The target is a HIT (histidine triad) family protein from Bacillaceae, possibly a single domain of it.

Target sequence: MLAKHKGHVLVVPNQHFDNIYELPLEYATEIHRAAQLTAFAMKDTYRCDGITTRQHNEPAGSQDVWHYHLHVYPRYKRDLFYFTKGFQTNPDKRVIYA

Starting binder, a 93-residue minibinder: MEKKLTLIFIDIKFKKEGLEEKALKIKEELEKRFPNAVFLSVEIEPGEDYGDVIIHIWIYDLSEEEKKEAKKFIKKLAKLFDPEEVIVKFYEN

Predicted complex (target, then binder):
Amino acid sequence: MLAKHKGHVLVVPNQHFDNIYELPLEYATEIHRAAQLTAFAMKDTYRCDGITTRQHNEPAGSQDVWHYHLHVYPRYKRDLFYFTKGFQTNPDKRVIYA
Amino acid sequence: MEKKLTLIFIDIKFKKEGLEEKALKIKEELEKRFPNAVFLSVEIEPGEDYGDVIIHIWIYDLSEEEKKEAKKFIKKLAKLFDPEEVIVKFYEN
């Protein structure tokens, strides 16, 4: 169940933009293009049942790091994704800027 | 005419000792080898006895010959750290 978060990926631009309000469309296009390939790789490698993408804006939108990042999660039937209190990414273990 | 975006997906399984140090060294070498990557991510998935270093490299216009060269480089690089398993796959859009 907790192992079902394996392979969670953040797609992050190498320039600073706070969130959806500042992200230029050119960057948004590239980020989503990269996310699509990531989803293909997750389906092929982890044999997950689905993919969730998420991006957060402002504290009420669950934004805690003020640098745009798109989450890509492999999902599994009954994985309790929305009910897990320990559901948080650790940014220092994740995406490295290019 | 659209450019082709390639994802190089890499999953290297190691014994857990020194996993973070291995991941950082591998990241540094991959950044040097692929300076034109649009995005590069390194994730560590620790386990009880083993852990995985998972790397995604997104690159435009990677030819079939360059894919073969990249795969050889990545496998040789991983071997320096005594891996249990090395997976390298390519995806494109």

The site includes a helical face of the target running from E30 to Y46, a strand around V9, and loop residues such as K6 and R94. The binder meets it mainly with a four-stranded sheet. All structures here are computed, so every binding effect is a prediction rather than a measurement.

Mutations are always in the binder. Each variant is built on the reference, the best design so far, and its mutations carry forward only if it replaces that reference.

## Variant 1

The predicted affinity conferred by A37->Y + E45->Y + Y60->V + K89->R trails that of the reference, here the starting binder. No reliable pose emerges. Binder E45 can no longer form its salt bridge to target R94, nor Y60 its hydrogen bond to target E30, and either loss could contribute.

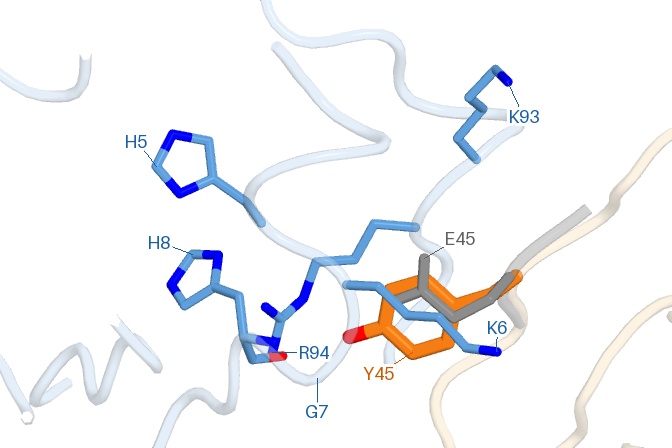
E45->Y near target K6, G7 and R94, with the old side chain gray, the new one orange and target residues blue. Here and below, any dashes link polar atoms that lie close in one sampled model; the text goes by what most predictions agree on, which may be fewer bonds.

## Variant 2

For E2->L + K13->Q + D52->N + W58->F, the predicted verdict is an improved binder, which becomes the reference. The pose shifts. On strand 3, F58 gives up tryptophan's hydrogen bond to the backbone of target A34 but rests against both A34 and L37, a nonpolar patch that plausibly suits phenylalanine. Binder position 52 loses its salt bridge to target K6, L2 grazes target E30 and R33, and Q13 has no lasting contact. No single mutation can be credited.

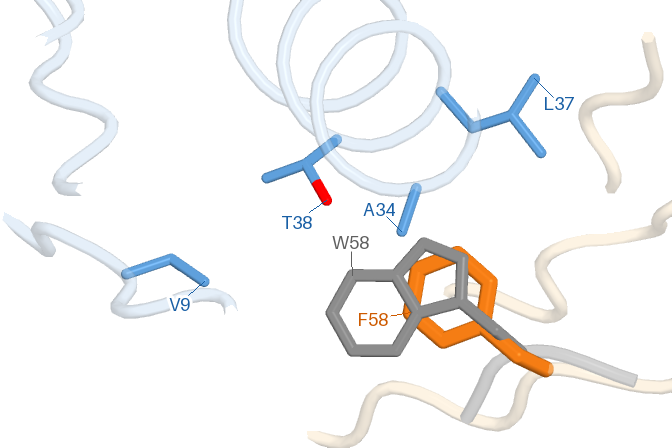
W58->F beside target A34, L37 and T38.

## Variant 3

Judged against the reference, D11->F + N93->Q confers greatly diminished predicted binding, and the binder's placement is uncertain. In the reference, binder D11 only brushes target T45, whereas terminal N93 hydrogen-bonds to target R33 and Q36. Glutamine keeps the amide but may be too long for that network.

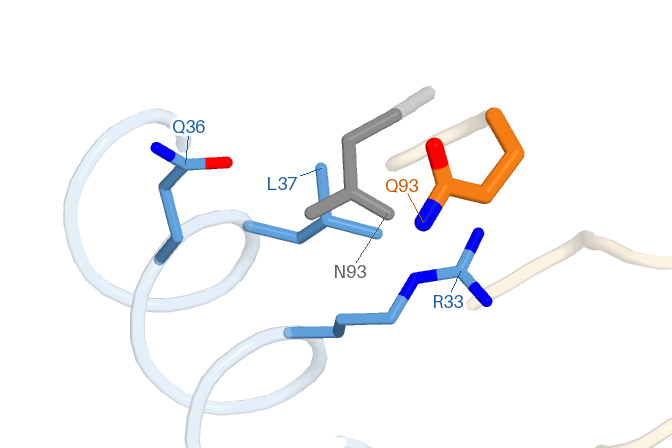
N93->Q laid onto the earlier pose, near target R33, Q36 and L37.

## Variant 4

The modelled affinity conferred by D11->P + E85->V + Y91->F + E92->I falls far below that of the reference, with no dependable pose. On strand 4, Y91 lies along target L37, F40 and A41 and hydrogen-bonds to D44; phenylalanine lacks the hydroxyl for that bond. Proline may also distort strand 1.

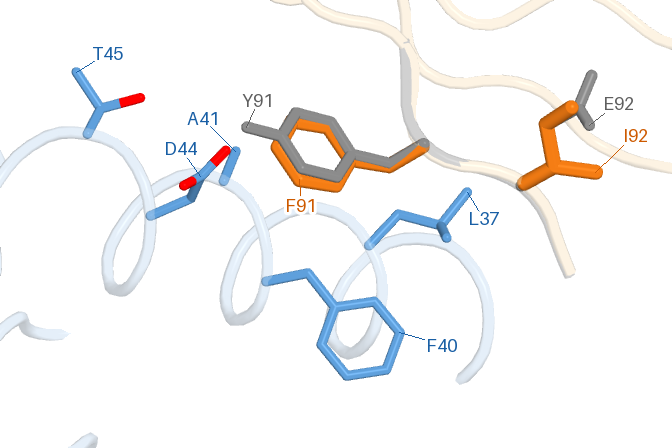
Y91->F + E92->I laid onto the earlier pose, near target L37, F40, A41 and D44.

## Variant 5

F58->L + N93->Y yields a severely impaired binder in the prediction. The complex cannot be placed with confidence. Leucine removes the ring that covers target A34 and L37, and tyrosine may be too bulky for the asparagine's position beside target R33 and Q36.

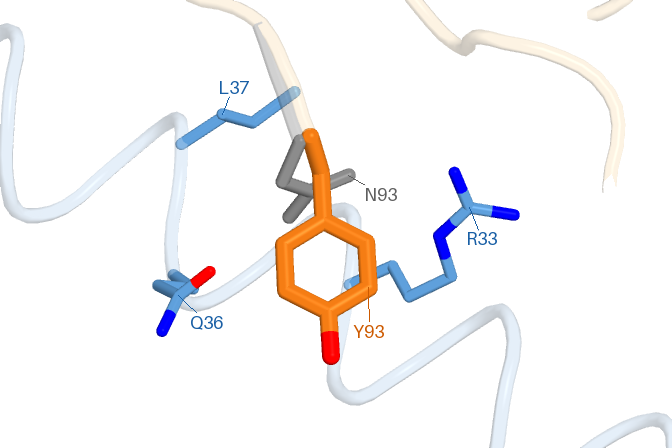
N93->Y laid onto the earlier pose, near target R33, Q36 and L37.

## Variant 6

Against the reference, K3->R + D11->V confers improved predicted binding, and both mutations carry forward. Binder position 3 keeps its backbone hydrogen bond to target R33, and position 11 still only skims target T45. The contacts do not explain the gain, although valine's preference for strands might steady the sheet.

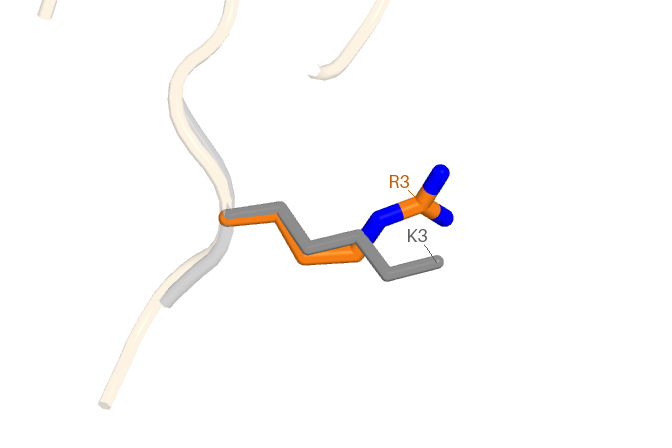
K3->R, with the old binder laid onto the new pose and no target residue near enough to draw.

## Variant 7

The computed affinity conferred by L5->Q + T6->W + F39->V + I54->Y trails that of the reference. Binder Q5 gains a hydrogen bond to target E30 but leaves R33, and the smaller V39 hardly reaches target I96 and Y97, which phenylalanine covers in the reference. Y54 adds contact with target Y46, while W6 stays marginal. Binder E43 and E45 lose their salt bridges to target R94, and the losses appear to outweigh the gains.

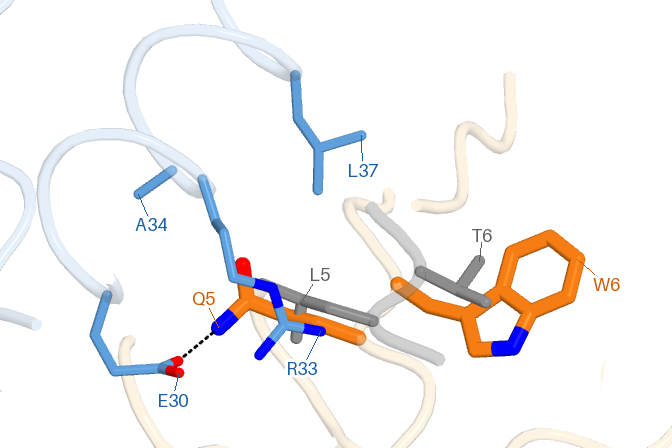
L5->Q + T6->W near target E30, R33, A34 and L37.

## Variant 8

The predicted verdict on L7->Y + F39->M + H56->M + F58->L is a strongly impaired binder. The pose shifts: Y7 extends to target A41, and M56 moves from target I96 to A41. M39 loses target Y97, L58 loses target A34, and binder E45 parts from target K6 and R94. The aliphatic replacements may fill less of the surface than the two phenylalanine rings.

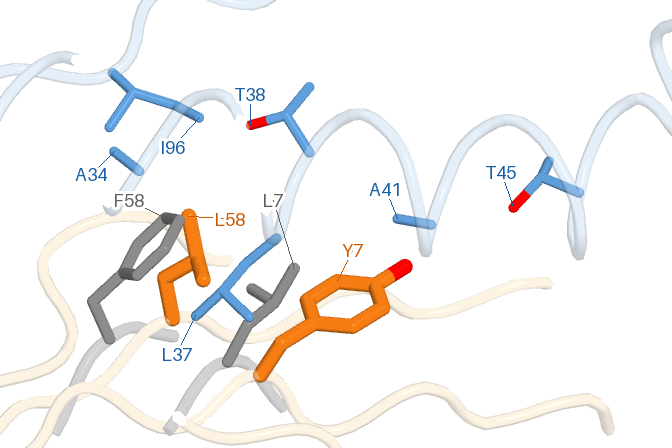
F58->L + L7->Y near target A34, L37, A41 and I96.

## Variant 9

Relative to the reference, L5->D + N93->D sharply diminishes predicted binding and leaves the pose unresolved. Both original residues lie against target R33 and L37. Acids might seem to suit the arginine, but a charge beside leucine is probably costly, and aspartate cannot donate side-chain hydrogen bonds as asparagine does.

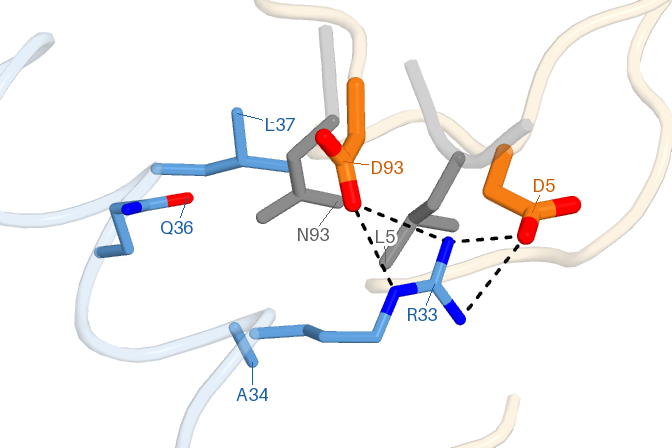
N93->D + L5->D near target R33, Q36 and L37.

## Variant 10

The predicted affinity conferred by M1->H + E45->A + P46->E + H56->A far exceeds that of the reference, and this variant replaces it. On strand 2, A45 gives up the salt bridge to target R94 and only grazes H5, K6 and G7; binder H1 and E46 have no stable contacts. The pose shifts, taking position 56 from target I96 to V9, and binder F39 from target I96 and Y97 to V11, V12 and P13. Smaller side chains may let the sheet settle against the target's strand, though no mutation is tested alone.

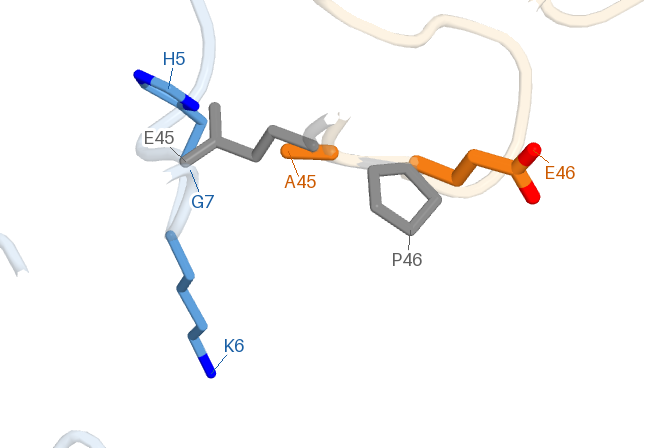
E45->A + P46->E near target H5, K6 and G7, with the old binder laid onto the new pose.

## Variant 11

R3->Y + E43->F gives a much poorer binder by prediction, without a credible pose. In the reference, binder E43 touches target H8 and L10 and pairs with R94, a charge interaction that phenylalanine cannot reproduce. Position 3 binds target R33 through its backbone, so E43->F is the likelier cause.

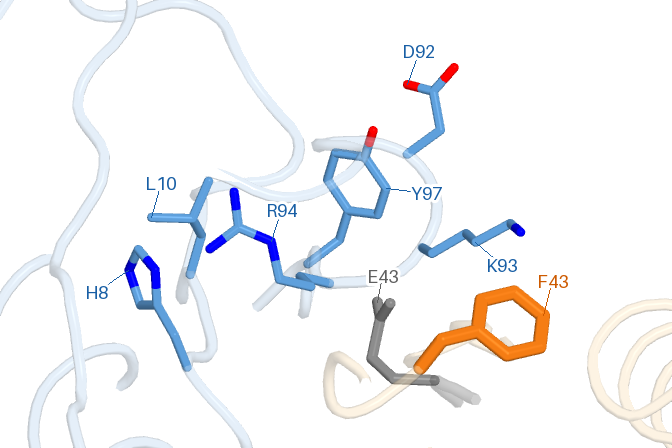
E43->F near target H8, L10 and R94.

## Variant 12

Judged against the reference, S41->Y + E43->R + Y91->K + N93->S confers diminished predicted binding. Binder K91 forms a salt bridge with target D44, and Y41 trades a hydrogen bond to the backbone of target L10 for contact with V9 and L10. However, R43 loses the salt bridge to target R94 despite bonding to the H8 backbone, and the short S93 loses the hydrogen bonds to target R33 and Q36. Binder F39 also leaves target P13, E30 and I31. The new contacts apparently fail to compensate.

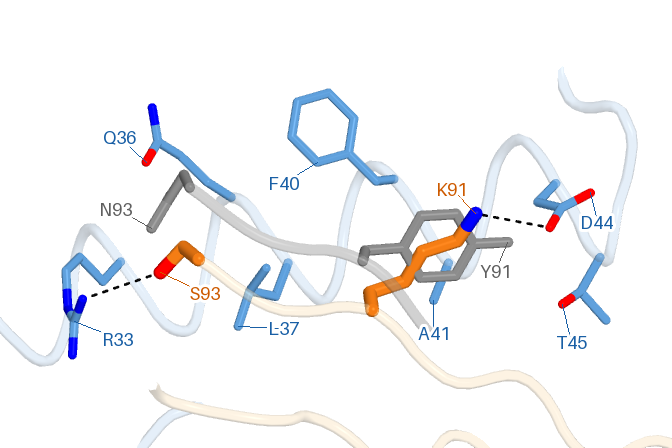
Y91->K + N93->S near target R33, Q36, L37 and D44.

## Variant 13

The modelled affinity conferred by L5->F + K27->R + F39->E + K89->H is below that of the reference. Binder F39 spans target V11, V12, P13, E30, I31 and A34, whereas glutamate retains only V12, probably because this largely nonpolar pocket disfavors a charge. H89 exchanges a salt bridge to target D44 for a hydrogen bond to T45. F5 moves from target L37 to A34, and R27 leaves target Y97.

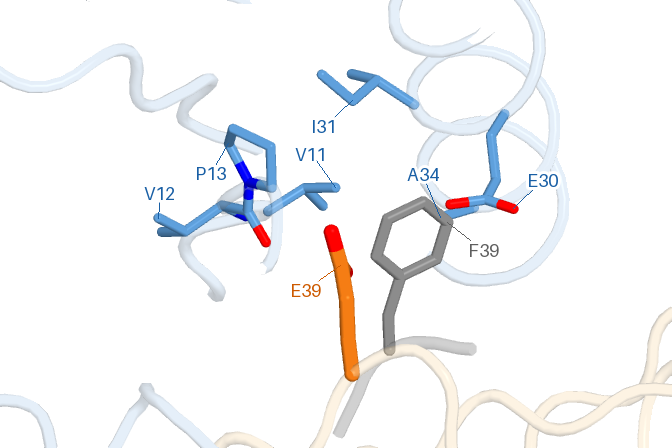
F39->E near target V11, V12, P13, E30, I31 and A34.

## Variant 14

For R3->T + N52->Q, the predicted verdict is a roughly equivalent binder, so the reference stays. T3 preserves the backbone hydrogen bond to target R33, which evidently does not need a basic side chain. As the pose shifts, Q52 swaps contact with target H5 for a hydrogen bond to Y46, and binder L2 leaves target R33.

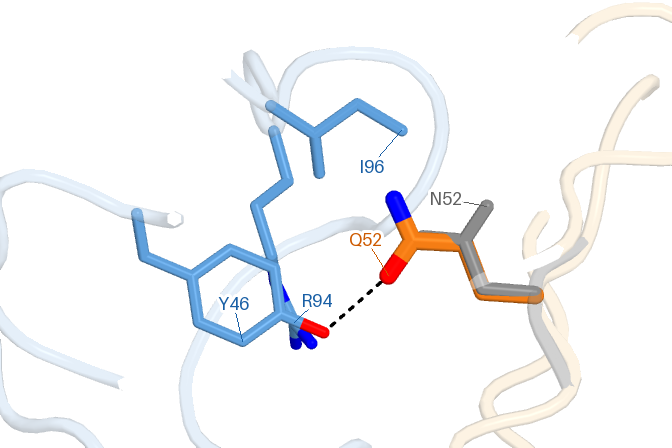
N52->Q near target Y46, R94 and I96, with the old binder laid onto the new pose.

## Variant 15

Compared with the reference, L5->V + I54->L + F58->Y + E92->D greatly diminishes predicted binding. The shorter V5 loses target L37, L54 moves from target G7 to H8 and V9, and D92 remains peripheral. Y58 gains a hydrogen bond to the backbone of target A34, yet binder N93 loses hydrogen bonds to target R33. The hold on the helix may therefore loosen overall.

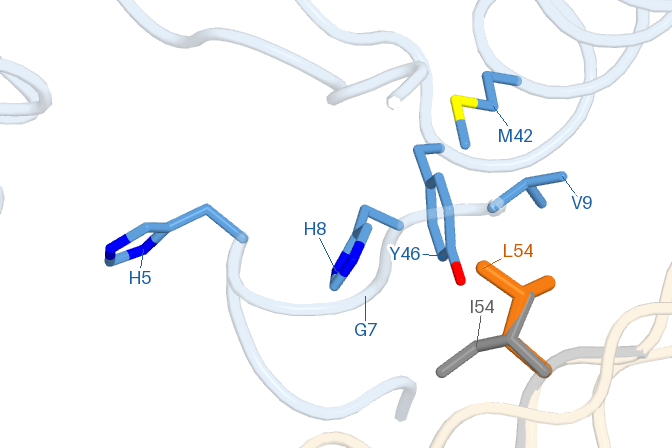
I54->L near target G7, H8 and V9.

## Variant 16

The computed affinity conferred by L24->F + I44->K + A56->G + E92->D about equals that of the reference, which is retained. Binder position 44 loses its backbone hydrogen bond to target R94, position 56 its contact with target V9, and position 24 a faint touch on target Y97. These contacts seem dispensable, and E92->D alone is unlikely to explain the previous variant's decline.

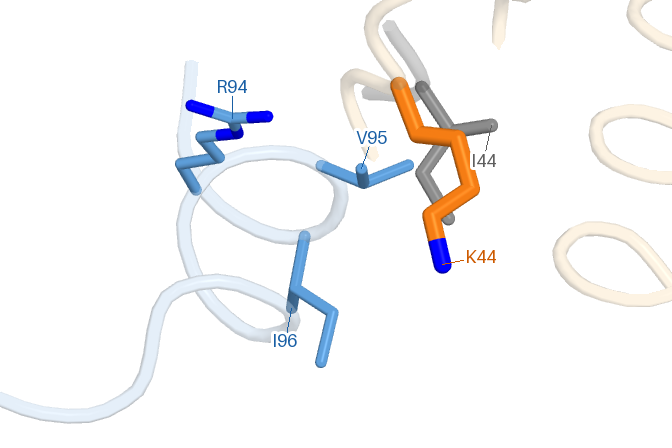
I44->K near target R94, V95 and I96.

## Variant 17

L5->Y + F9->I produces a far weaker binder in the prediction, with no trustworthy pose. Both positions lie on strand 1, where L5 meets target R33 and L37, and F9 covers target A41, T45 and Y46. Tyrosine may crowd the first site while isoleucine underfills the second.

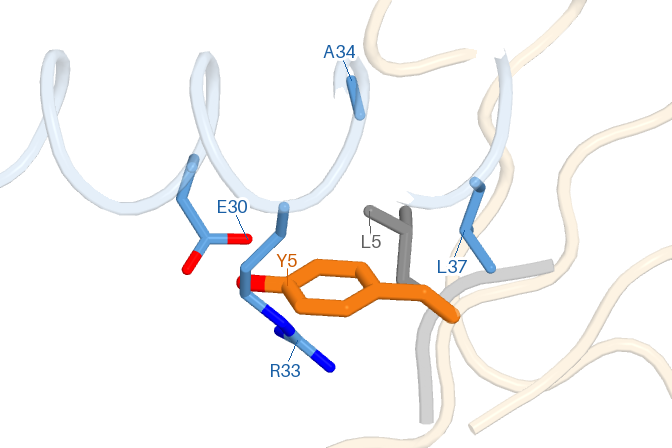
L5->Y laid onto the earlier pose, near target R33, A34 and L37.

## Final design

Variant 10 is the best design overall, combining its own mutations with those of variants 2 and 6. Its predicted binding is far better than that of the starting binder, and its interface is modelled with confidence.

Final sequence: HLRKLTLIFIVIQFKKEGLEEKALKIKEELEKRFPNAVFLSVEIAEGEDYGNVIIAIFIYDLSEEEKKEAKKFIKKLAKLFDPEEVIVKFYEN

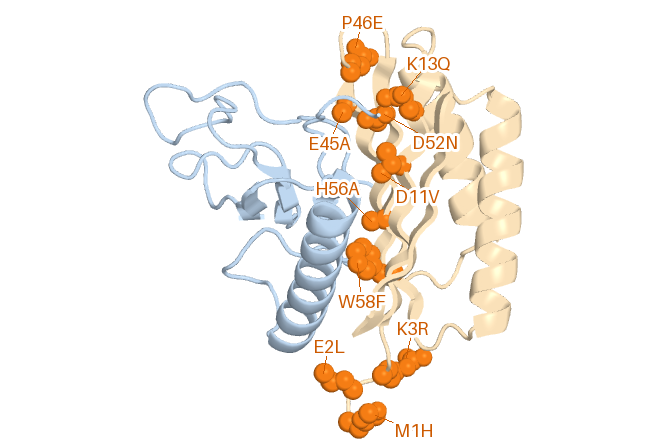
The final complex, with the target pale blue, the binder pale orange and side chains that differ from the start as orange spheres.

Because mutations come in groups, the preferences at individual positions are inferences. The predictions favor nonpolar cover for the target helix: binder L5 and L7 at target L37, F9 at A41, T45 and Y46, and F58 at A34. They also favor binder F39 in the pocket around target V11, V12, P13 and I31. Every variant that replaces L5, F39 or F58 fares worse.

Around this core, the predictions favor matched polar groups: binder N93 with target R33 and Q36, binder E43 with target R94, and binder K89 and Y91 with target D44. Small residues at binder positions 45 and 56 accompany the largest predicted gain, while position 52 and the backbone contact at position 3 allow some variation.

The changes to avoid, on these predictions, are charges at binder positions 5 and 39, loss of the rings at 9, 39 and 58, removal of the acid at 43, and replacement of the terminal asparagine. An extra hydrogen bond elsewhere does not appear to repay those losses.